Researcher: This site on a gammaproteobacterial cellulose synthase mixes greasy side chains with a glycine-rich loop and scattered acids. A binder has to cover the nonpolar surface while finding partners for the polar groups around it. Ours is a 64-residue minibinder.

The target sequence: MSNSFGSHLAYFSEQQCGRQWRAFLGALAEELAEQMSDDEIQSFMYVLGRRMGESVQPAEASTLEEMEAAANAIWADWNWGLVRFKDVQTSLEIIHDCAPFRAAFGAAGISWSGALLEGIYSRWFEAFGAGDDLVLRQIEIEEGEVDSYRYRLAHRSLFG

The starting binder: MKRQYEILSREERYKGAKEFLERYKEKHGELDEKYVKKRAKFALLIGVYDEEDAKFLLEEYKKR

Co-folded model of the target and the binder:
Amino acid sequence: MSNSFGSHLAYFSEQQCGRQWRAFLGALAEELAEQMSDDEIQSFMYVLGRRMGESVQPAEASTLEEMEAAANAIWADWNWGLVRFKDVQTSLEIIHDCAPFRAAFGAAGISWSGALLEGIYSRWFEAFGAGDDLVLRQIEIEEGEVDSYRYRLAHRSLFG
Amino acid sequence: MKRQYEILSREERYKGAKEFLERYKEKHGELDEKYVKKRAKFALLIGVYDEEDAKFLLEEYKKR
Repeated sequence: MSNSFGSHLAYFSEQQCGRQWRAFLGALAEELAEQMSDDEIQSFMYVLGRRMGESVQPAEASTLEEMEAAANAIWADWNWGLVRFKDVQTSLEIIHDCAPFRAAFGAAGISWSGALLEGIYSRWFEAFGAGDDLVLRQIEIEEGEVDSYRYRLAHRSLFG
Repeated sequence: MKRQYEILSREERYKGAKEFLERYKEKHGELDEKYVKKRAKFALLIGVYDEEDAKFLLEEYKKR
């Protein structure tokens, strides 16, 4: 992705975080970083994500396309970007773009804000029928991507 | 590129299906037919089960 595409995506992500919350969320992120290790914050955010995924669940869906549409209906309502689900044969990839977390949490949140979506998607895939033998893990994004988060859902044995 | 289920033997996948039912009952107190059917369908959809694995899960559920 070119630098100009990255800057356009970053601009859109900034617009998704409401101004009335930015100072509070930024201060929250800084205080968490003062009080907790990155690992502890990641665990906390994962649990928070699971709570959010429990309280707001996507519509019933039978195909990957329907599941993606159901998730995107929520993201559109929340202004939290959009998602694509890609079946790459050995796993399902979840690609979430234009999340407002950098705008909300600032630099302090870069290392842990992906755990929030990890918790939400983990809960939603449970509702769709994923068992505890399927694992959702955050994976690296492509160089130059901003405000994007990638996850892989696969059988436990595929994670080395 | 292989489907996910090709990583495990049939025996391992059948053992996993039995363990899924046992863990679900332990966690929730009882099995839920609607959810077990969702599990079979979802696992087929993303290639964690083949057709025989899904059939096995449903037959195991009926025994309980």

Modeller: All structures and outcomes here are computed predictions, not measurements. Initially, the binder's N-terminal loop lies along the target's Gln89, Thr90 and His155, while its second helix sets Phe42 against Met67, Phe125, Phe128 and Leu134. Residues I number below 50 are the binder's, and the rest are the target's. Each round is compared with the parent, the best design so far.

Researcher: Does R23Q + R39F improve complementarity with the target?

Modeller: No, predicted binding worsens. Arg23 in the first helix and Arg39 in the second give up salt bridges to the target's Asp132 and Asp133. Gln23 hydrogen-bonds to Arg156 instead, Phe39 rests against Ala130, Asp133 and Leu134, and the pose shifts. The new contacts apparently fail to repay the lost charge pairs.

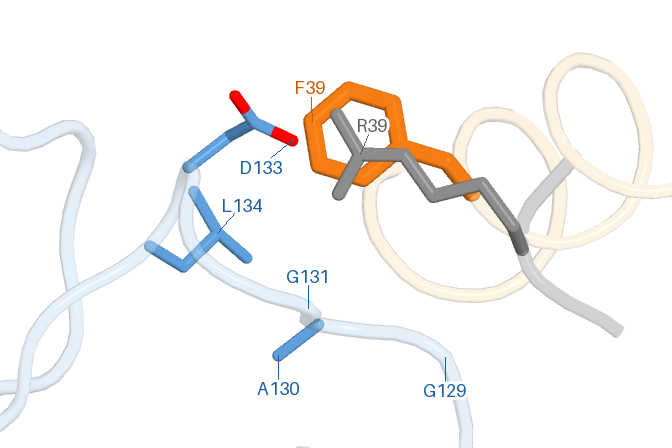
R39F beside Ala130, Asp133 and Leu134, with the old side chain gray, the new one orange and target residues blue. Only one of the repeated predictions is pictured each time, with dashes for its possible hydrogen bonds; some don't hold up in repeat predictions, and the text doesn't count them.

Researcher: Is R3N + R39Q + K41L a stronger or weaker binder than the parent?

Modeller: Much weaker, by prediction, with no reliable placement on the target. In the parent, Arg3 pairs with Asp87, Arg39 pairs with Asp133, and Lys41 hydrogen-bonds to Ser62. Stripping these positive charges may be costly against an acidic surface, but I cannot apportion the blame.

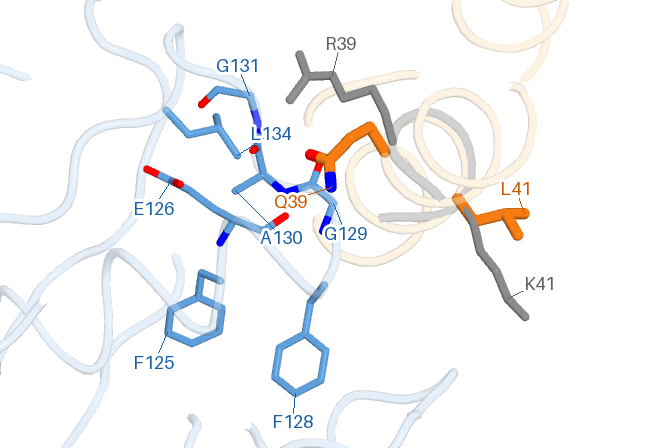
R39Q and K41L laid onto the parent's pose, near Phe128, Gly129 and Leu134.

Researcher: Would Q4N + R39K + K41R be expected to raise or lower binding?

Modeller: Neither, it likely stays about the same. Lys39 preserves the Asp133 salt bridge and hydrogen-bonds to the Ala130 backbone, while Arg41 trades Ser62 for the Ala61 backbone. Asn4 loses Gln4's hold around His155, and the pose shifts, bringing the binder's Glu19 to Arg156. Gains and losses seem to cancel, so the parent stays.

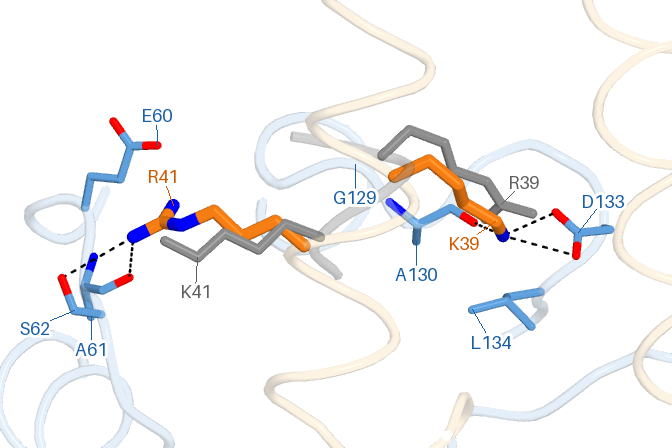
R39K and K41R with Ala61, Ser62, Ala130 and Asp133.

Researcher: Consider Q4Y + F42Y + L45V. Does it raise, lower or preserve binding?

Modeller: It lowers predicted binding sharply, and the complex becomes too uncertain to read. Tyr42 would put a hydroxyl into Phe42's largely nonpolar pocket, and Val45 has less reach than the leucine lying on Thr63, Leu64 and Met67. Either could hurt, as could the bulk of Tyr4.

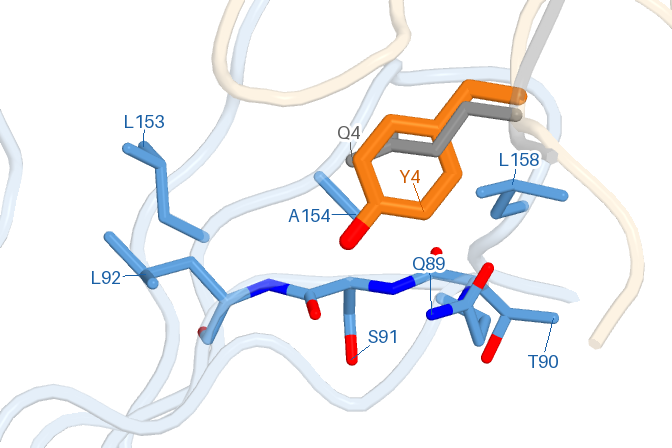
Q4Y overlaid on the parent's pose, beside Thr90, Ala154 and Leu158.

Researcher: Does R39Y + F42W make a better fit?

Modeller: No, modelled binding is far worse, and no dependable pose emerges. Tyrosine cannot replace Arg39's charge opposite Asp133, and tryptophan may be too large for the space Phe42 fills. The two effects cannot be separated here.

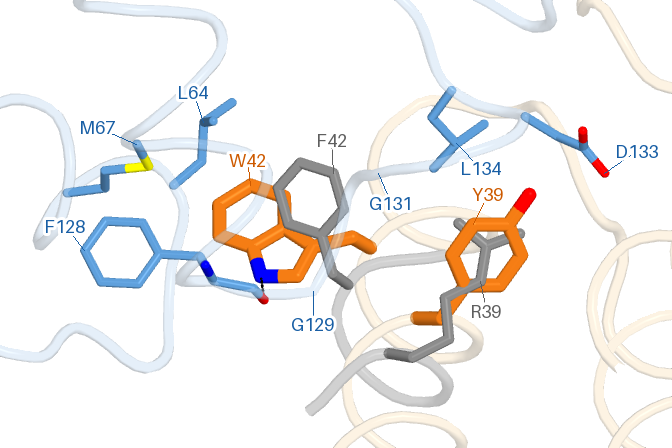
F42W and R39Y among Met67, Phe128, Asp133 and Leu134.

Researcher: Is the Q4I variant stronger or weaker?

Modeller: Weaker, the prediction says. Gln4 hydrogen-bonds to the His155 backbone and lies against Thr90, Ala154 and Leu158. Ile4 touches His155 and Leu158 but makes no hydrogen bond, which suggests that nonpolar contact alone serves this loop position poorly.

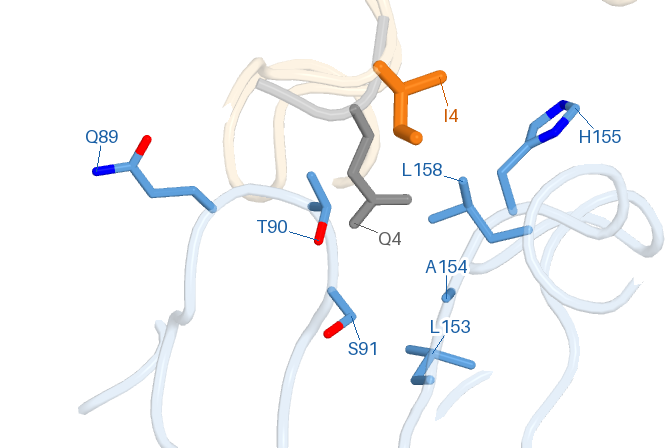
Q4I with Thr90, His155 and Leu158.

Researcher: Relative to the parent, should I46T raise or lower binding?

Modeller: Most likely lower it, and by a lot. Ile46, in the second helix, only grazes Leu64, Leu134 and Leu153, and Thr46 makes no lasting contact. The Lys34 salt bridge to Glu60 and Leu45's contact with Thr63 also go. A small polar residue probably suits these leucines badly, though Ile46's slight contacts hardly explain so large a drop.

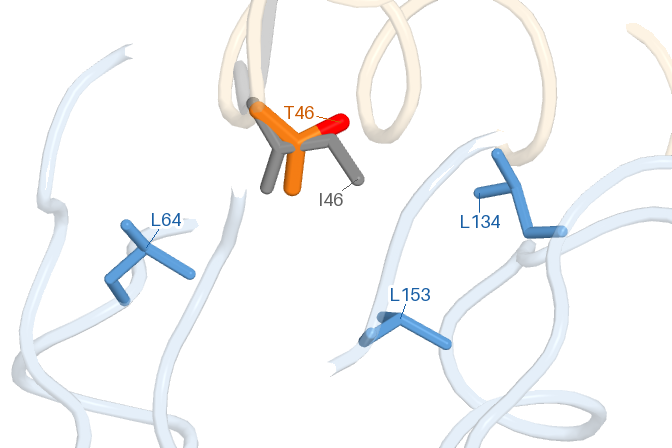
I46T facing Leu64, Leu134 and Leu153.

Researcher: Take K38D. Does it raise, lower or preserve binding?

Modeller: It lowers computed binding greatly, leaving no trustworthy pose. Lys38, in the second helix, forms a salt bridge with Glu60 and a hydrogen bond to the Ala127 backbone. Aspartate would supply neither and would probably repel Glu60.

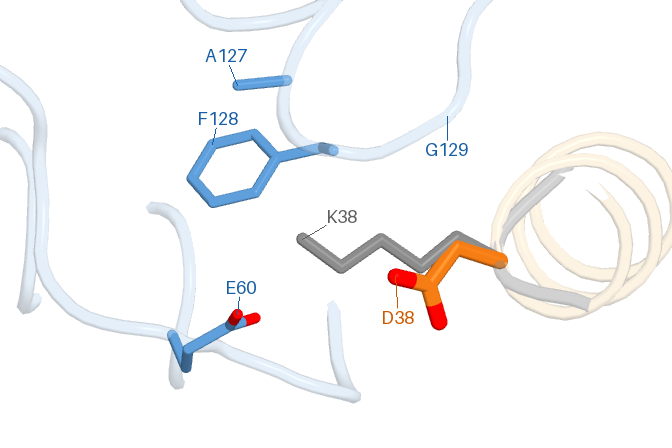
K38D laid onto the parent's pose, near Glu60 and Ala127.

Researcher: Does L45P improve complementarity?

Modeller: No, predicted binding falls steeply, and the binder finds no clear seat. Proline would give up much of Leu45's packing against Thr63, Leu64 and Met67. Lacking a backbone NH, it may also distort the helix that carries Phe42.

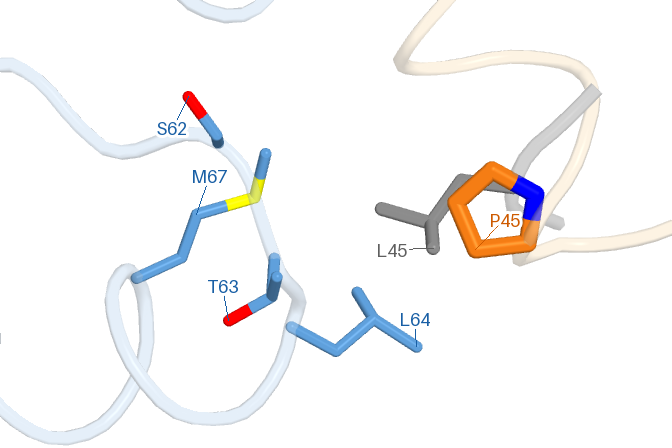
L45P beside Thr63, Leu64 and Met67.

Researcher: Is R39L stronger or weaker than the parent?

Modeller: It is predicted to be far weaker, without a credible pose. This mutation isolates position 39. Leucine is comfortable in a helix, so the likely cause is the missing positive partner for Asp133, which fits lysine being tolerated earlier.

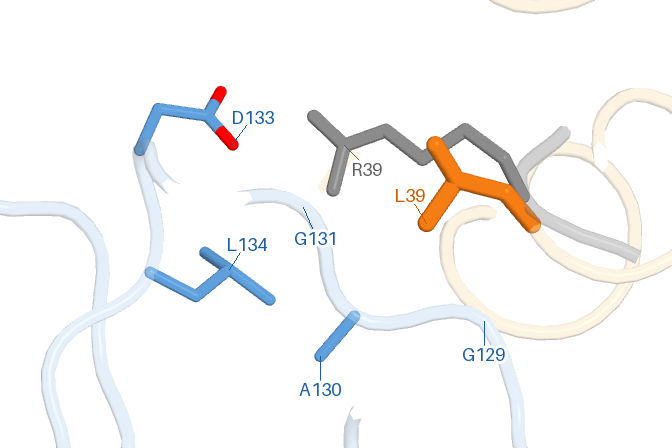
R39L overlaid on the parent's pose, near Gly131, Asp133 and Leu134.

Researcher: Would you expect R23N + Y35F to raise or lower binding?

Modeller: Raise it, most likely, and this becomes the parent. Asn23 replaces the salt bridge to Asp132 with a hydrogen bond. Tyr35 hydrogen-bonded to the backbone of Glu126 and Ala130, whereas Phe35 simply leans on Ala127. Elsewhere, Glu19 pairs with Arg156, Leu8 reaches Leu158 and Lys38 meets Phe128, though Lys34 lets go of Glu60. The gain may come from this resettling, and neither mutation can claim it alone.

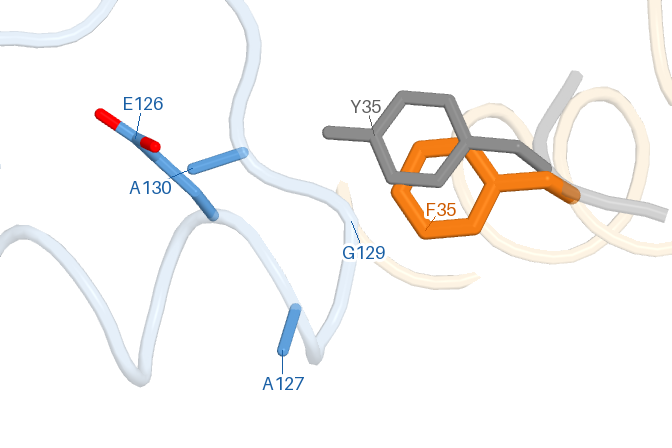
Y35F with Glu126, Ala127, Gly129 and Ala130.

Researcher: Consider F35I. Is binding raised, lowered or preserved?

Modeller: Lowered, in the prediction. Phe35 rests on Ala127, but Ile35 keeps no consistent contact with the target. Both are hydrophobic, so the ring's reach and flat face probably matter.

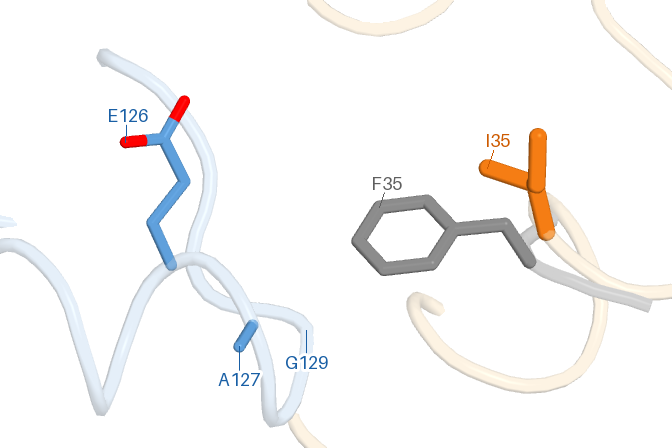
F35I near Glu126, Ala127 and Gly129.

Researcher: Does Q4Y by itself improve the fit?

Modeller: No, modelled binding worsens. Tyr4 hydrogen-bonds to His155 and Ser157 and still touches Thr90 and Leu158, but the binder's Ile7 and Leu8 come off Leu158. The ring may be too bulky for the loop to lie well, despite its own contacts.

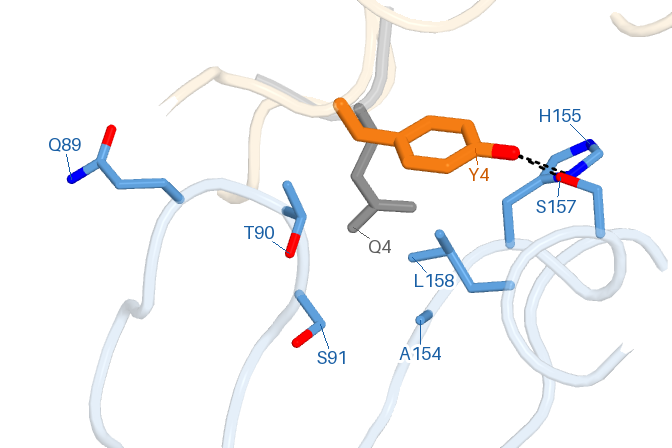
Q4Y with Thr90, His155, Ser157 and Leu158.

Researcher: Is L8I + R39K + I46M a stronger or weaker binder?

Modeller: Stronger, by prediction, so all three mutations are carried forward. Met46 settles against Leu92 and Leu153, where isoleucine only skimmed the surface. Lys39 keeps the Asp133 salt bridge and adds contact with Gly131, while Ile8, in the loop, keeps His155 but leaves Leu158. Methionine's flexible reach is a plausible contributor, though no variant isolates it.

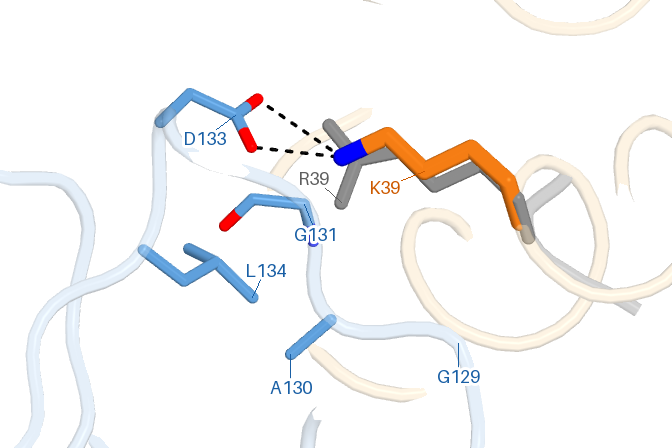
R39K beside Gly131 and Asp133.

Researcher: On this parent, would Q4I raise or lower binding?

Modeller: Lower it, most likely. Gln4 now hydrogen-bonds to the backbone of both Thr90 and His155. Ile4 touches those residues without bonding to either, again suggesting that this position benefits from a polar group.

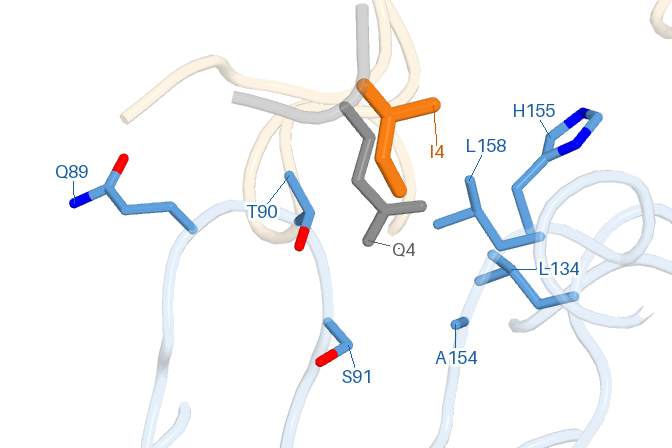
Q4I among Thr90, Ala154, His155 and Leu158.

Researcher: Take Q4I + K18R + K38Y. Does it raise, lower or preserve binding?

Modeller: It lowers predicted binding drastically, and the pose cannot be trusted. Q4I is already unfavorable alone, and Tyr38 removes the charge that pairs with Glu60, which may explain the further drop. Lys18, in the first helix, has no regular target partner, so its role is unclear.

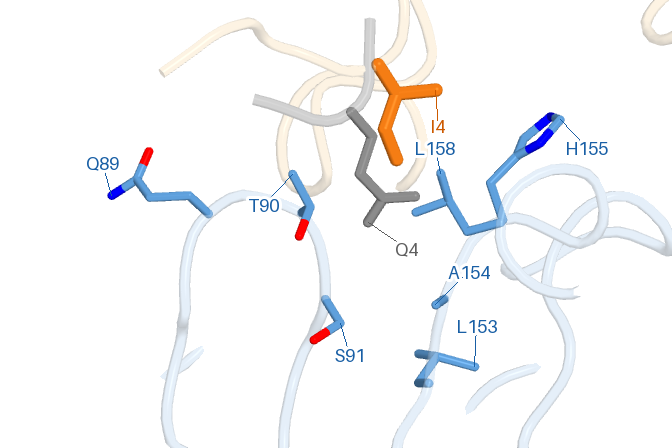
Q4I near Gln89, Thr90 and His155.

Researcher: Does I7V + E19V + N23I improve complementarity?

Modeller: No, computed binding is much worse. Val19 loses the Arg156 salt bridge, and Ile23 sits against Asp132 with no hydrogen bond to offer. In the loop, Val7 touches Gln89 where Ile7 touched Leu158, and Arg3 loses its bond to the Gln89 backbone. Nonpolar residues probably serve these charged partners poorly, though the mutations come together.

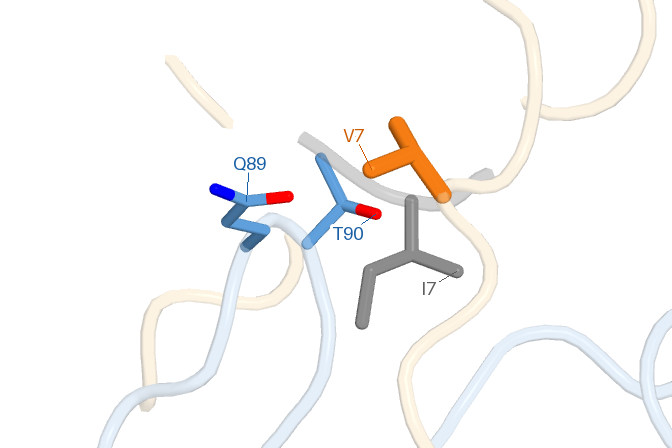
I7V with Gln89 and Thr90, the parent laid onto the new pose.

Researcher: Is M1F + Q4H stronger or weaker than the parent?

Modeller: Far weaker, as modelled. Phe1 keeps Met1's contact with Gln89 but loses Thr90. His4 lies against His155 and Leu158 without glutamine's backbone hydrogen bonds. Together, the two rings seem to loosen the loop's hold on Thr90.

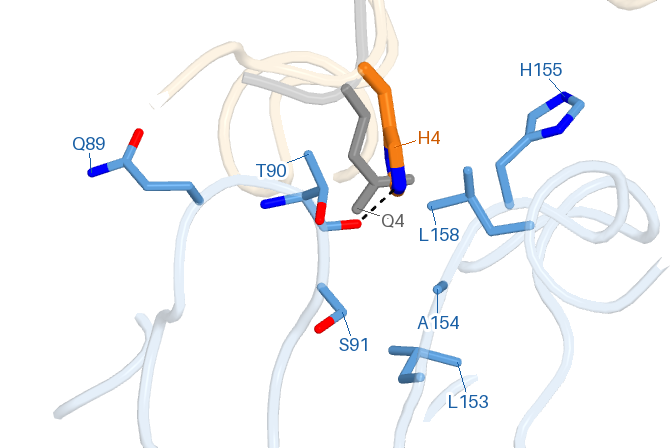
Q4H with Thr90, His155 and Leu158.

Researcher: Would Q4T be expected to raise or lower binding?

Modeller: Raise it, most likely, so it is kept. Thr4 retains a hydrogen bond to the Thr90 backbone and rests on His155, while giving up the His155 backbone bond and contact with Ala154 and Leu158. Threonine is branched like isoleucine but smaller and polar, which may suit this spot. The contacts alone do not explain its edge over glutamine. Ile7 leaves Leu158 here too, so that loss need not be harmful.

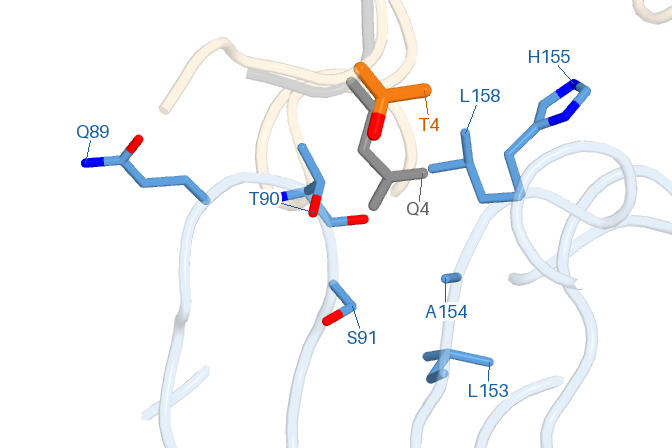
Q4T beside Thr90, His155 and Leu158.

Researcher: Which design is best overall?

Modeller: That one, carrying Q4T + L8I + R23N + Y35F + R39K + I46M. It is predicted to bind far better than the starting design, with a confidently modelled interface.

Its sequence: MKRTYEIISREERYKGAKEFLENYKEKHGELDEKFVKKKAKFALLMGVYDEEDAKFLLEEYKKR

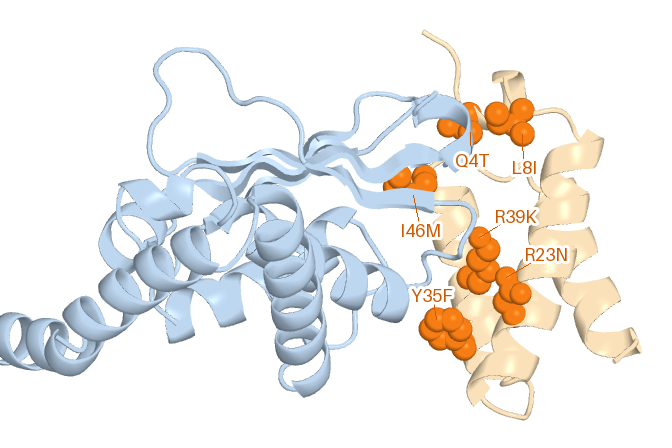
The final complex, with the target pale blue, the binder pale orange and side chains that differ from the start as orange spheres.

Researcher: So what does this target want from a binder?

Modeller: The predictions favor a nonpolar center on the second helix: Phe42 in the pocket lined by Met67, Phe125, Phe128 and Leu134, Leu45 on Thr63, and a long hydrophobic residue such as Met46 reaching Leu92 and Leu153. An aromatic ring suits position 35, over Ala127 and Gly129.

Around that center, they favor positive charges at 38 and 39, facing Glu60 and Asp133. On the first helix, Glu19 meets Arg156 and polar Asn23 meets Asp132, although the binder's Lys27 remains near a like charge, the target's Arg50. In the loop, Arg3 pairs with Asp87, and position 4 does best with a small hydrogen-bonding side chain next to Thr90.

The predictions argue against an acid at 38, an uncharged residue at 39, proline at 45, threonine at 46, and isoleucine or bulky rings at 4. Replacing Phe42 or making 19 and 23 nonpolar also looks risky, though those changes appear only in combinations.